Substitutions in a nanobody modelled against a betaproteobacterial cysteine rich repeat protein

Target sequence: MKILIYLFLGLGQFVIQTAWANDAACFSIHDPDRKNVCLAMSKKQNSYCYSVKDHDTKNMCLANVMAQQSYCHSIKSHDMKQQCLAQVK

Starting nanobody (VHH) sequence: QVQLQESGGGLVQAGGSLRLSCAKSGRNSFIFMMGWFRQAPGKEREFVAAIDLIDGSTNYADSVKGRFTILRDKGMNTAYLQMNSLEPEDTAVYYCAANFDNSYSPAAFLFWGQGTQVTVSS

The two are predicted to dock like this:
Amino acid sequence: MKILIYLFLGLGQFVIQTAWANDAACFSIHDPDRKNVCLAMSKKQNSYCYSVKDHDTKNMCLANVMAQQSYCHSIKSHDMKQQCLAQVK
Amino acid sequence: QVQLQESGGGLVQAGGSLRLSCAKSGRNSFIFMMGWFRQAPGKEREFVAAIDLIDGSTNYADSVKGRFTILRDKGMNTAYLQMNSLEPEDTAVYYCAANFDNSYSPAAFLFWGQGTQVTVSS
């Protein structure tokens, strides 16, 4: 399923539906690493994580997409590692 | 699904303080940024403060600099807004928001809480 900008006719209003099952919102993200994380999580595809350049961000991406704390332990930043371990179950 | 829940709103006298909390929940709910917006009656929603959850960097609207502090809890997926020296002009519904981008525009924020009322009386 794709996220589409839904036009609500009558008033010209635009309704943006940002459900995680739809990946269209990810393409508006400016930072390439953050865009790839968004796509990886939306599509549940770890291949997008491997396109992430920053080491710690890549492992955070993998940990969340794969639901595996083992990737958290590869993170070098102490603060980011602790966040990973707290949120990846 | 990232879910955001605000708490800590209420009524306070001018010059007083409040601390708002925003709890992020949902399994594997990685996001890069959390922030606060506010909307006074009859006004557009405006940016208040944001914190990058990865590196801790912060940004503030000019109207709140020096009075408000945004904080994060490193292990608990929670952002806080410490509001000091409150003025009647700070009266608004305060919304927690989250995104994957380094933009502070409301359009860049993908997830929103339901809001908590802050009322500052003179």

The site is mostly helical. At the start, the binder's CDR1 residues Phe30 and Phe32 lie over target Val37 and neighbouring side chains, while CDR2 Asp52 forms a salt bridge with target Arg34. CDR3 reaches target Trp20, Ile29, Val37 and Cys38. Numbering is sequential along each chain, not by an antibody scheme.

All structures and binding changes here are computational predictions, not observations. Each mutant is made from, and compared with, the best nanobody so far, called the incumbent.

(1) Versus the incumbent, the CDR3 mutant Phe100 to Tyr is predicted to be the stronger binder. The ring keeps target Val37 and Cys38 and exchanges Trp20 and Ile29 for Met41, while binder Asp101 loses its hydrogen bond to the target His30 backbone. The added hydroxyl has no evident partner, so the gain may reflect better seating of the ring. Tyr100 is carried forward.

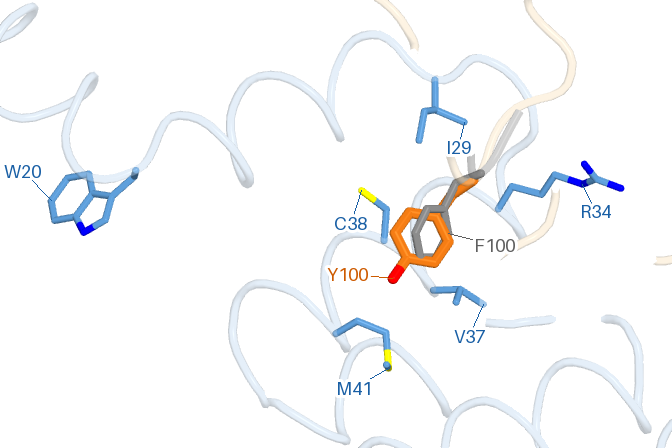
Phe100 to Tyr near target Trp20, Ile29, Val37, Cys38 and Met41, with the old side chain gray, the new one orange and target residues blue. Throughout, dashed lines are the polar contacts of just the one model drawn; the text goes by what most predictions agree on, which may be fewer bonds.

(2) Tyr100 to Asp is modelled next, and it appears to impair binding severely. No reliable placement is found for the mutant. A short carboxylate is presumably a poor replacement for a ring against the nonpolar target residues Val37, Cys38 and Met41.

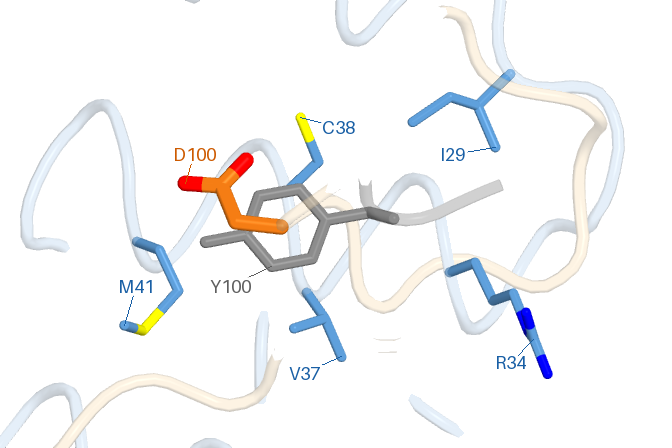
Tyr100 to Asp, laid onto the incumbent's pose, near target Val37, Cys38 and Met41.

(3) Calculations indicate that Asp52 to Tyr, in CDR2, strongly disfavors complex formation. The binding mode becomes uncertain. Tyrosine is bulkier and uncharged and cannot keep the salt bridge to target Arg34, which likely accounts for the loss.

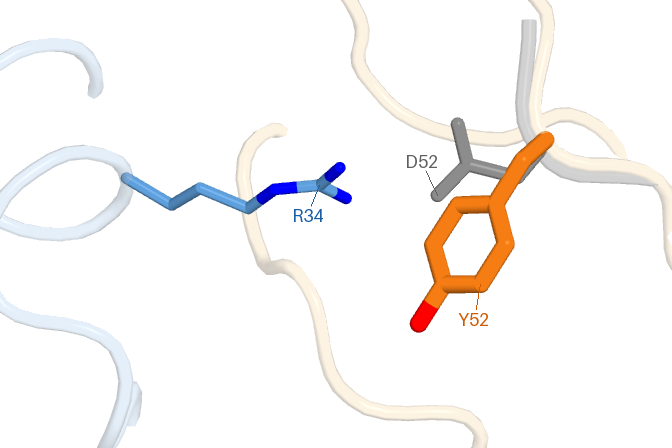
Asp52 to Tyr, laid onto the incumbent's pose, near target Arg34.

(4) With Ser29 to Ala, Phe30 to Leu, Tyr100 to Asp and Leu110 to Ile, predicted binding falls sharply. The model settles on no clear complex. In the incumbent, Ser29 grazes target Asn64 and Gln87, Phe30 covers target Val37 and Met60, and Leu110 rests on target Ala25. Asp100 is very unfavorable alone, so the other substitutions cannot be judged.

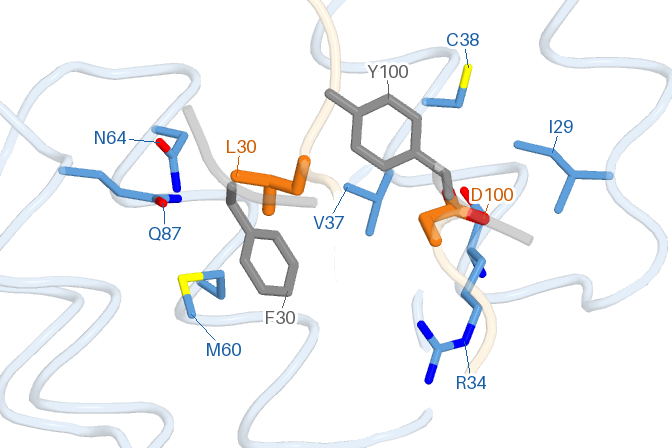
Phe30 to Leu and Tyr100 to Asp near target Val37, Cys38 and Met60.

(5) All told, the CDR1 mutant Ser29 to Met is expected to bind more weakly. Serine makes only glancing contact with target Asn64 and Gln87, and the mutant cannot be positioned with confidence. A long nonpolar chain may fit this polar spot poorly, though the contacts do not establish a cause.

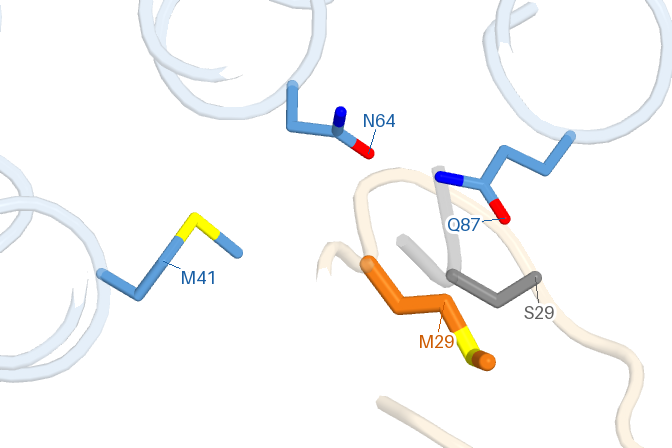
Ser29 to Met near target Met41, Asn64 and Gln87.

(6) What Asn28 to Val, Asp101 to Glu and Leu110 to Ile produce is much weaker predicted binding. No dependable structure emerges. In the incumbent, Asn28 lies against target Asn64 and shares a main-chain hydrogen bond with target Gln87, while Asp101 and Leu110 meet target Ile29 and Ala25, respectively. Branched valine might distort CDR1, but no single substitution can be blamed.

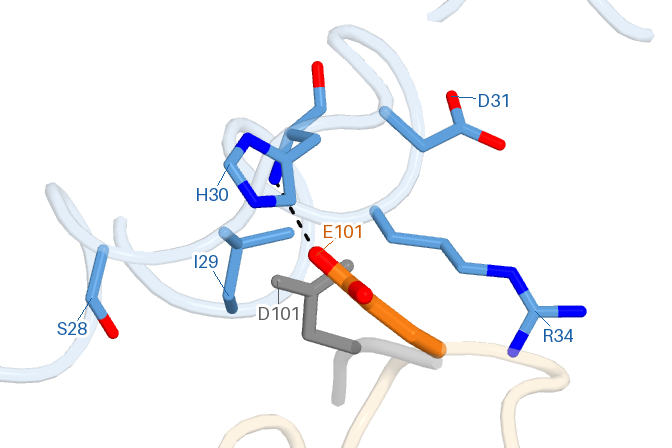
Asp101 to Glu near target Ile29, His30, Asp31 and Arg34.

(7) Relative to the incumbent, the CDR3 mutant Leu110 to Lys is modelled as the weaker binder. Its orientation on the target is unresolved. Leucine offers target Ala25 a compact nonpolar surface, which a flexible, charged chain probably supplies less well.

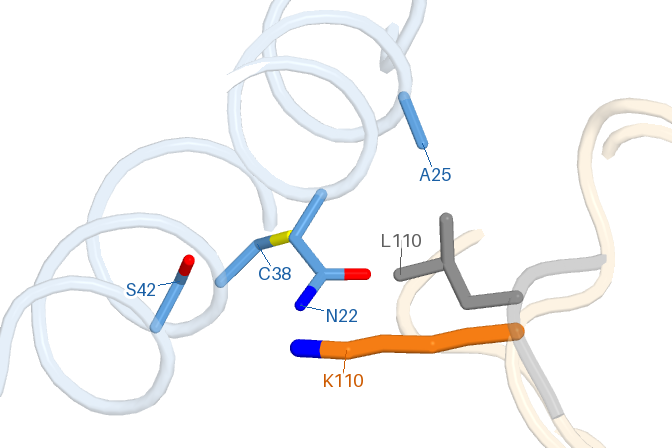
Leu110 to Lys near target Asn22, Ala25, Cys38 and Ser42.

(8) The model combines Phe30 to Leu, Phe32 to Gln, Tyr100 to Pro and Asn102 to Asp, and binding appears greatly impaired. No convincing arrangement is found. All three rings around target Val37 disappear together, a more plausible cause than the change at Asn102, which only brushes target Arg34.

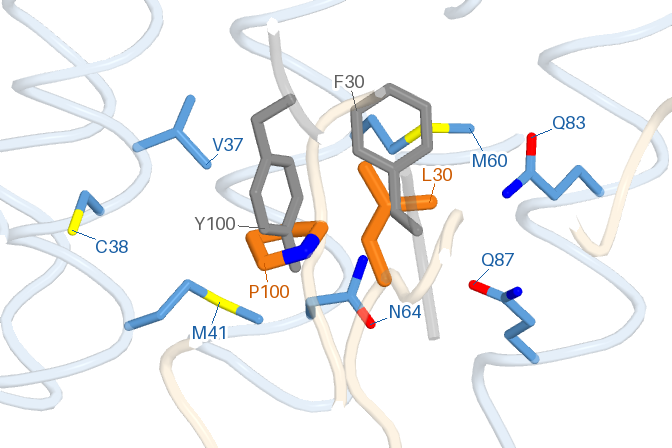
Phe30 to Leu and Tyr100 to Pro near target Val37, Cys38, Met41 and Met60.

(9) Calculations suggest that Ile54 to Trp, in CDR2, favors complex formation. The incumbent's isoleucine scarcely reaches target Arg34, whereas tryptophan lies against target Asp56, Thr57 and Met80. The broad indole probably helps by covering surface that isoleucine leaves open. Trp54 joins Tyr100 in the incumbent.

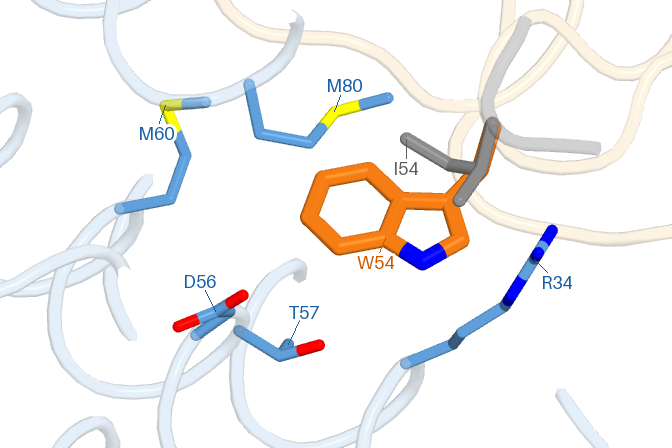
Ile54 to Trp near target Arg34, Asp56, Thr57 and Met80.

(10) With Asp101 to Phe in CDR3, computed binding is down steeply. Aspartate sits against target Ile29, and the mutant has no well-defined position. Although isoleucine is a nonpolar partner, a large ring may not fit here without displacing the loop that also carries Tyr100.

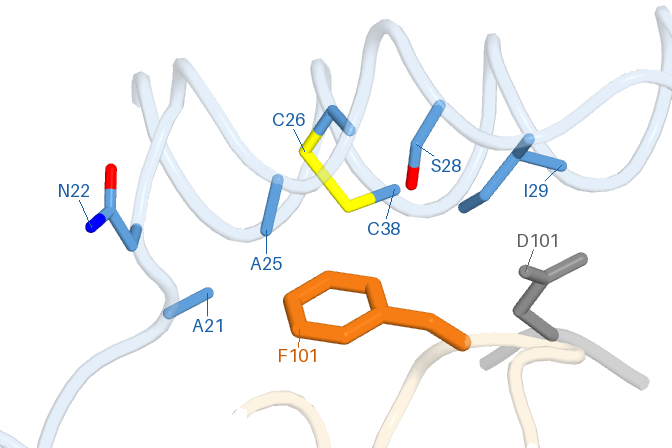
Asp101 to Phe near target Ala25, Cys26, Ser28 and Ile29.

(11) Overall, the mutant combining Arg27 to Gln, Phe32 to Ile and Tyr100 to Trp is predicted to bind far more weakly. Its contacts cannot be assigned reliably. In the incumbent, Arg27 meets target Lys89, Phe32 covers target Arg34 and Val37, and Tyr100 also meets Val37. Reshaping two rings there may spoil the fit, but the effects are not separable.

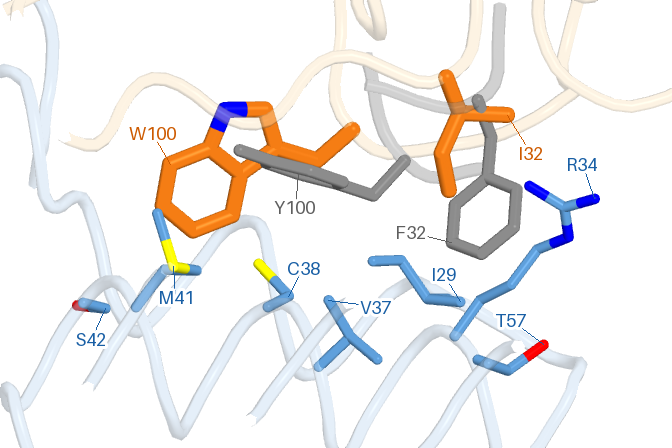
Tyr100 to Trp and Phe32 to Ile near target Arg34, Val37, Cys38 and Met41.

(12) Tyr100 to Leu produces much weaker modelled binding. The complex is again poorly defined. Since nonpolar leucine fares badly, as aspartate does, target Val37, Cys38 and Met41 seem to call for the reach and flat face of a tyrosine or phenylalanine ring, beyond simple hydrophobicity.

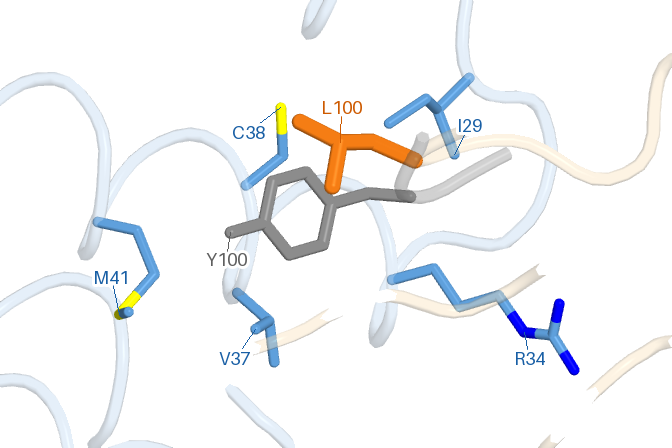
Tyr100 to Leu near target Val37, Cys38 and Met41.

(13) Against the incumbent, the mutant with Phe32 to Trp, Asp52 to Lys, Leu53 to Tyr and Asp101 to Gly is predicted to be much the weaker binder. No trustworthy pose results. Lys52 puts a positive charge where aspartate pairs with target Arg34, making repulsion a likely contributor. Larger rings near target Val37 (position 32) and Met80 (position 53), or a missing side chain beside target Ile29 (position 101), could also matter.

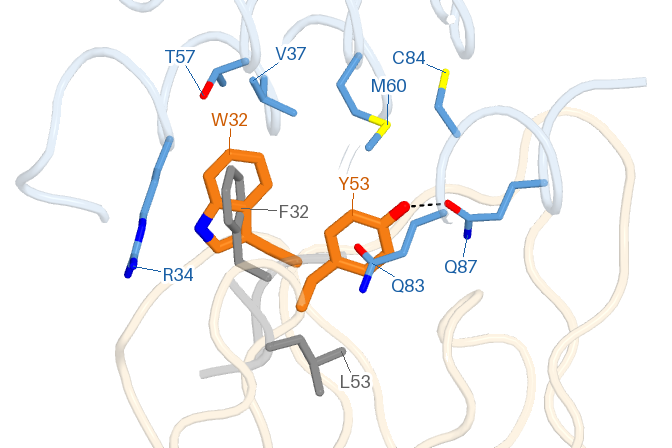
Phe32 to Trp and Leu53 to Tyr near target Arg34, Val37, Thr57 and Met60.

(14) Trp54 to Val, Asp101 to Ser, Pro106 to Leu and Ala107 to Ser are modelled together and appear to enhance binding. Val54 gives up the tryptophan's contacts and only skims target Arg34. Ser101 keeps target Ile29 and adds a hydrogen bond from its own backbone to Arg34. Position 106 makes no persistent contact before or after, and position 107 loses a faint one with target Ala25. The new bond may contribute, but it is not tested alone; Trp54 is evidently dispensable in this combination. All four substitutions are retained.

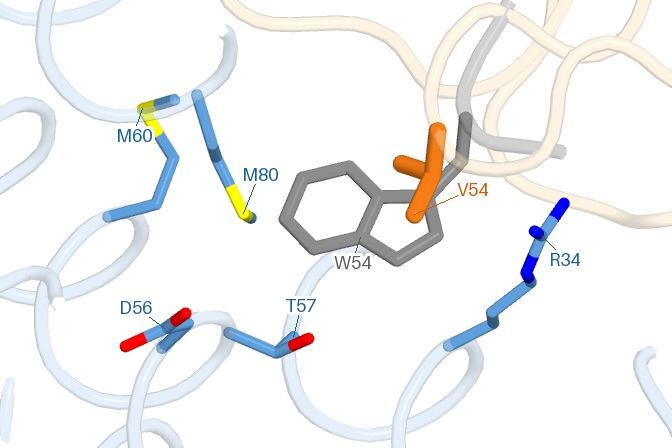
Trp54 to Val near target Arg34, Asp56, Thr57 and Met80.

(15) In the calculations, Arg27 to Tyr, Asp52 to Glu and Asn102 to Asp jointly favor complex formation. Tyr27 still lies against target Lys89, now without like charges adjoining. Glu52 preserves the salt bridge to target Arg34. Asp102 remains marginally in contact with Arg34 and no longer touches target Asp31. Better charge matching is a reasonable inference, though no one substitution earns the credit. All three enter the incumbent.

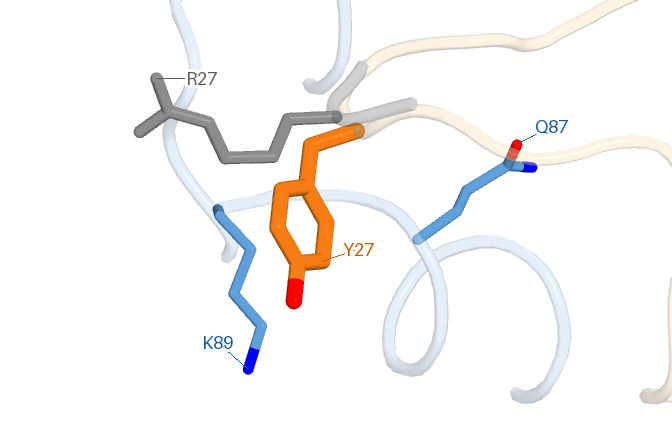
Arg27 to Tyr near target Gln87 and Lys89.

(16) With Leu110 to Arg, predicted binding is down relative to the incumbent. Packing on target Ala25 gives way to tenuous contacts with target Asn22, Cys26, Cys38 and Ser42. Binder framework residue Met76 gains contact with target Asp79, apparently too little to compensate. As with lysine, a long cation seems less suitable here than leucine.

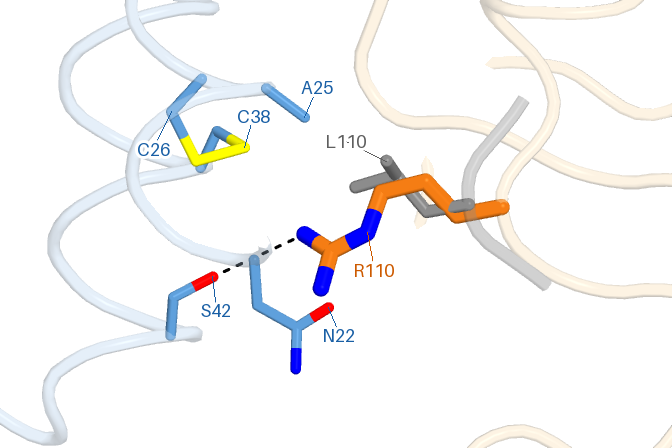
Leu110 to Arg near target Asn22, Ala25, Cys26, Cys38 and Ser42.

(17) On balance, the CDR1 mutant Phe32 to Pro is computed to bind more weakly. Phenylalanine spans target Arg34, Val37 and Thr57, whereas proline hardly reaches Arg34. Hydrogen bonds from binder Lys24 to target Gln87 and from the binder Phe30 backbone to target Asn64 also vanish, suggesting that CDR1 shifts. Target Arg34 gains a hydrogen bond with the binder Tyr100 backbone and packing with binder Asp102, but these do not appear to offset the losses.

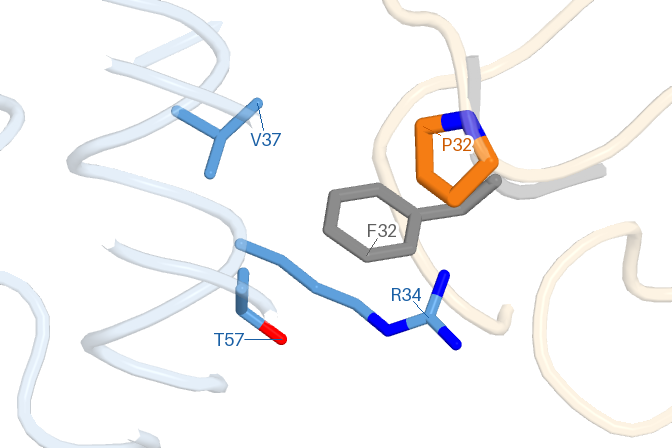
Phe32 to Pro near target Arg34, Val37 and Thr57.

(18) The CDR3 substitutions Ser103 to Asp, Ser105 to Arg and Leu110 to Arg yield far weaker predicted binding. Arg110 leaves target Ala25 to pack and hydrogen bond with target Asn22, and binder Met76 again meets target Asp79. Positions 103 and 105 lack lasting target contacts before and after, so the contacts do not explain why the loss exceeds that with Arg110 alone.

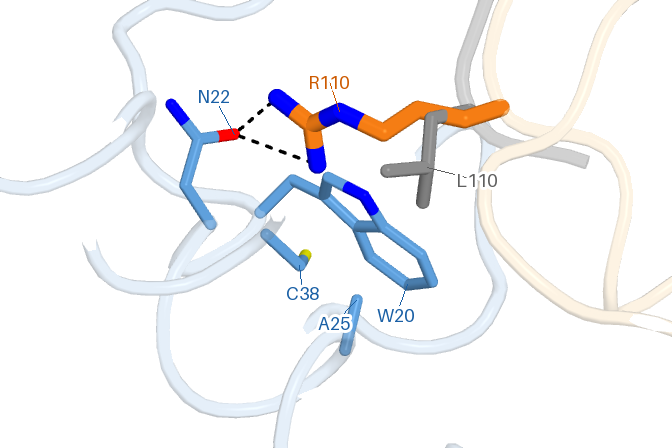
Leu110 to Arg near target Trp20, Asn22, Ala25 and Cys38.

The best design is mutant 15, which carries Tyr27, Glu52, Val54, Tyr100, Ser101, Asp102, Leu106 and Ser107. It is predicted to bind far better than the starting nanobody, with moderate confidence in the modelled interface.

Final sequence: QVQLQESGGGLVQAGGSLRLSCAKSGYNSFIFMMGWFRQAPGKEREFVAAIELVDGSTNYADSVKGRFTILRDKGMNTAYLQMNSLEPEDTAVYYCAANYSDSYSLSAFLFWGQGTQVTVSS

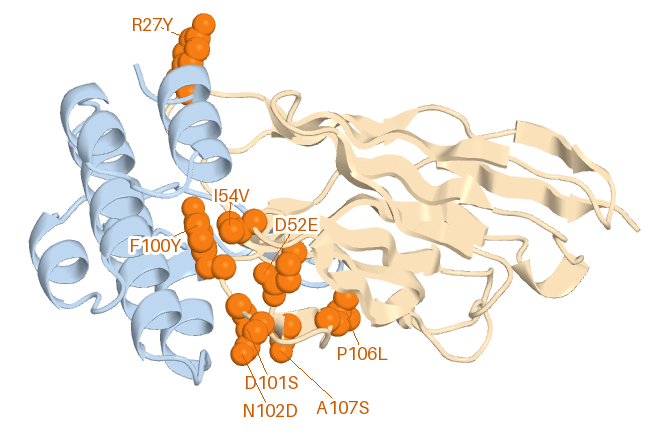
The final complex, with the target pale blue, the binder pale orange and side chains differing from the start shown as orange spheres.

For this target, the predictions favor aromatic rings around Val37, supplied by binder Tyr100, Phe32 and Phe30, although Phe30 is never varied alone. They favor an acid at binder position 52 facing target Arg34, a small polar residue at 101 beside target Ile29, and leucine at 110 on target Ala25. Binder Lys24, Asn28 and the CDR1 backbone provide hydrogen bonds in the region of target Asn64, Gln87 and Lys89, while binder Tyr27 rests on Lys89 and binder Lys74 pairs with target Asp79. Binder position 54 appears permissive, since both tryptophan and valine occur in improved designs. The predictions argue against aspartate or leucine at binder position 100, proline at 32, losing the acid at 52, methionine at 29, phenylalanine at 101, and lysine or arginine at 110.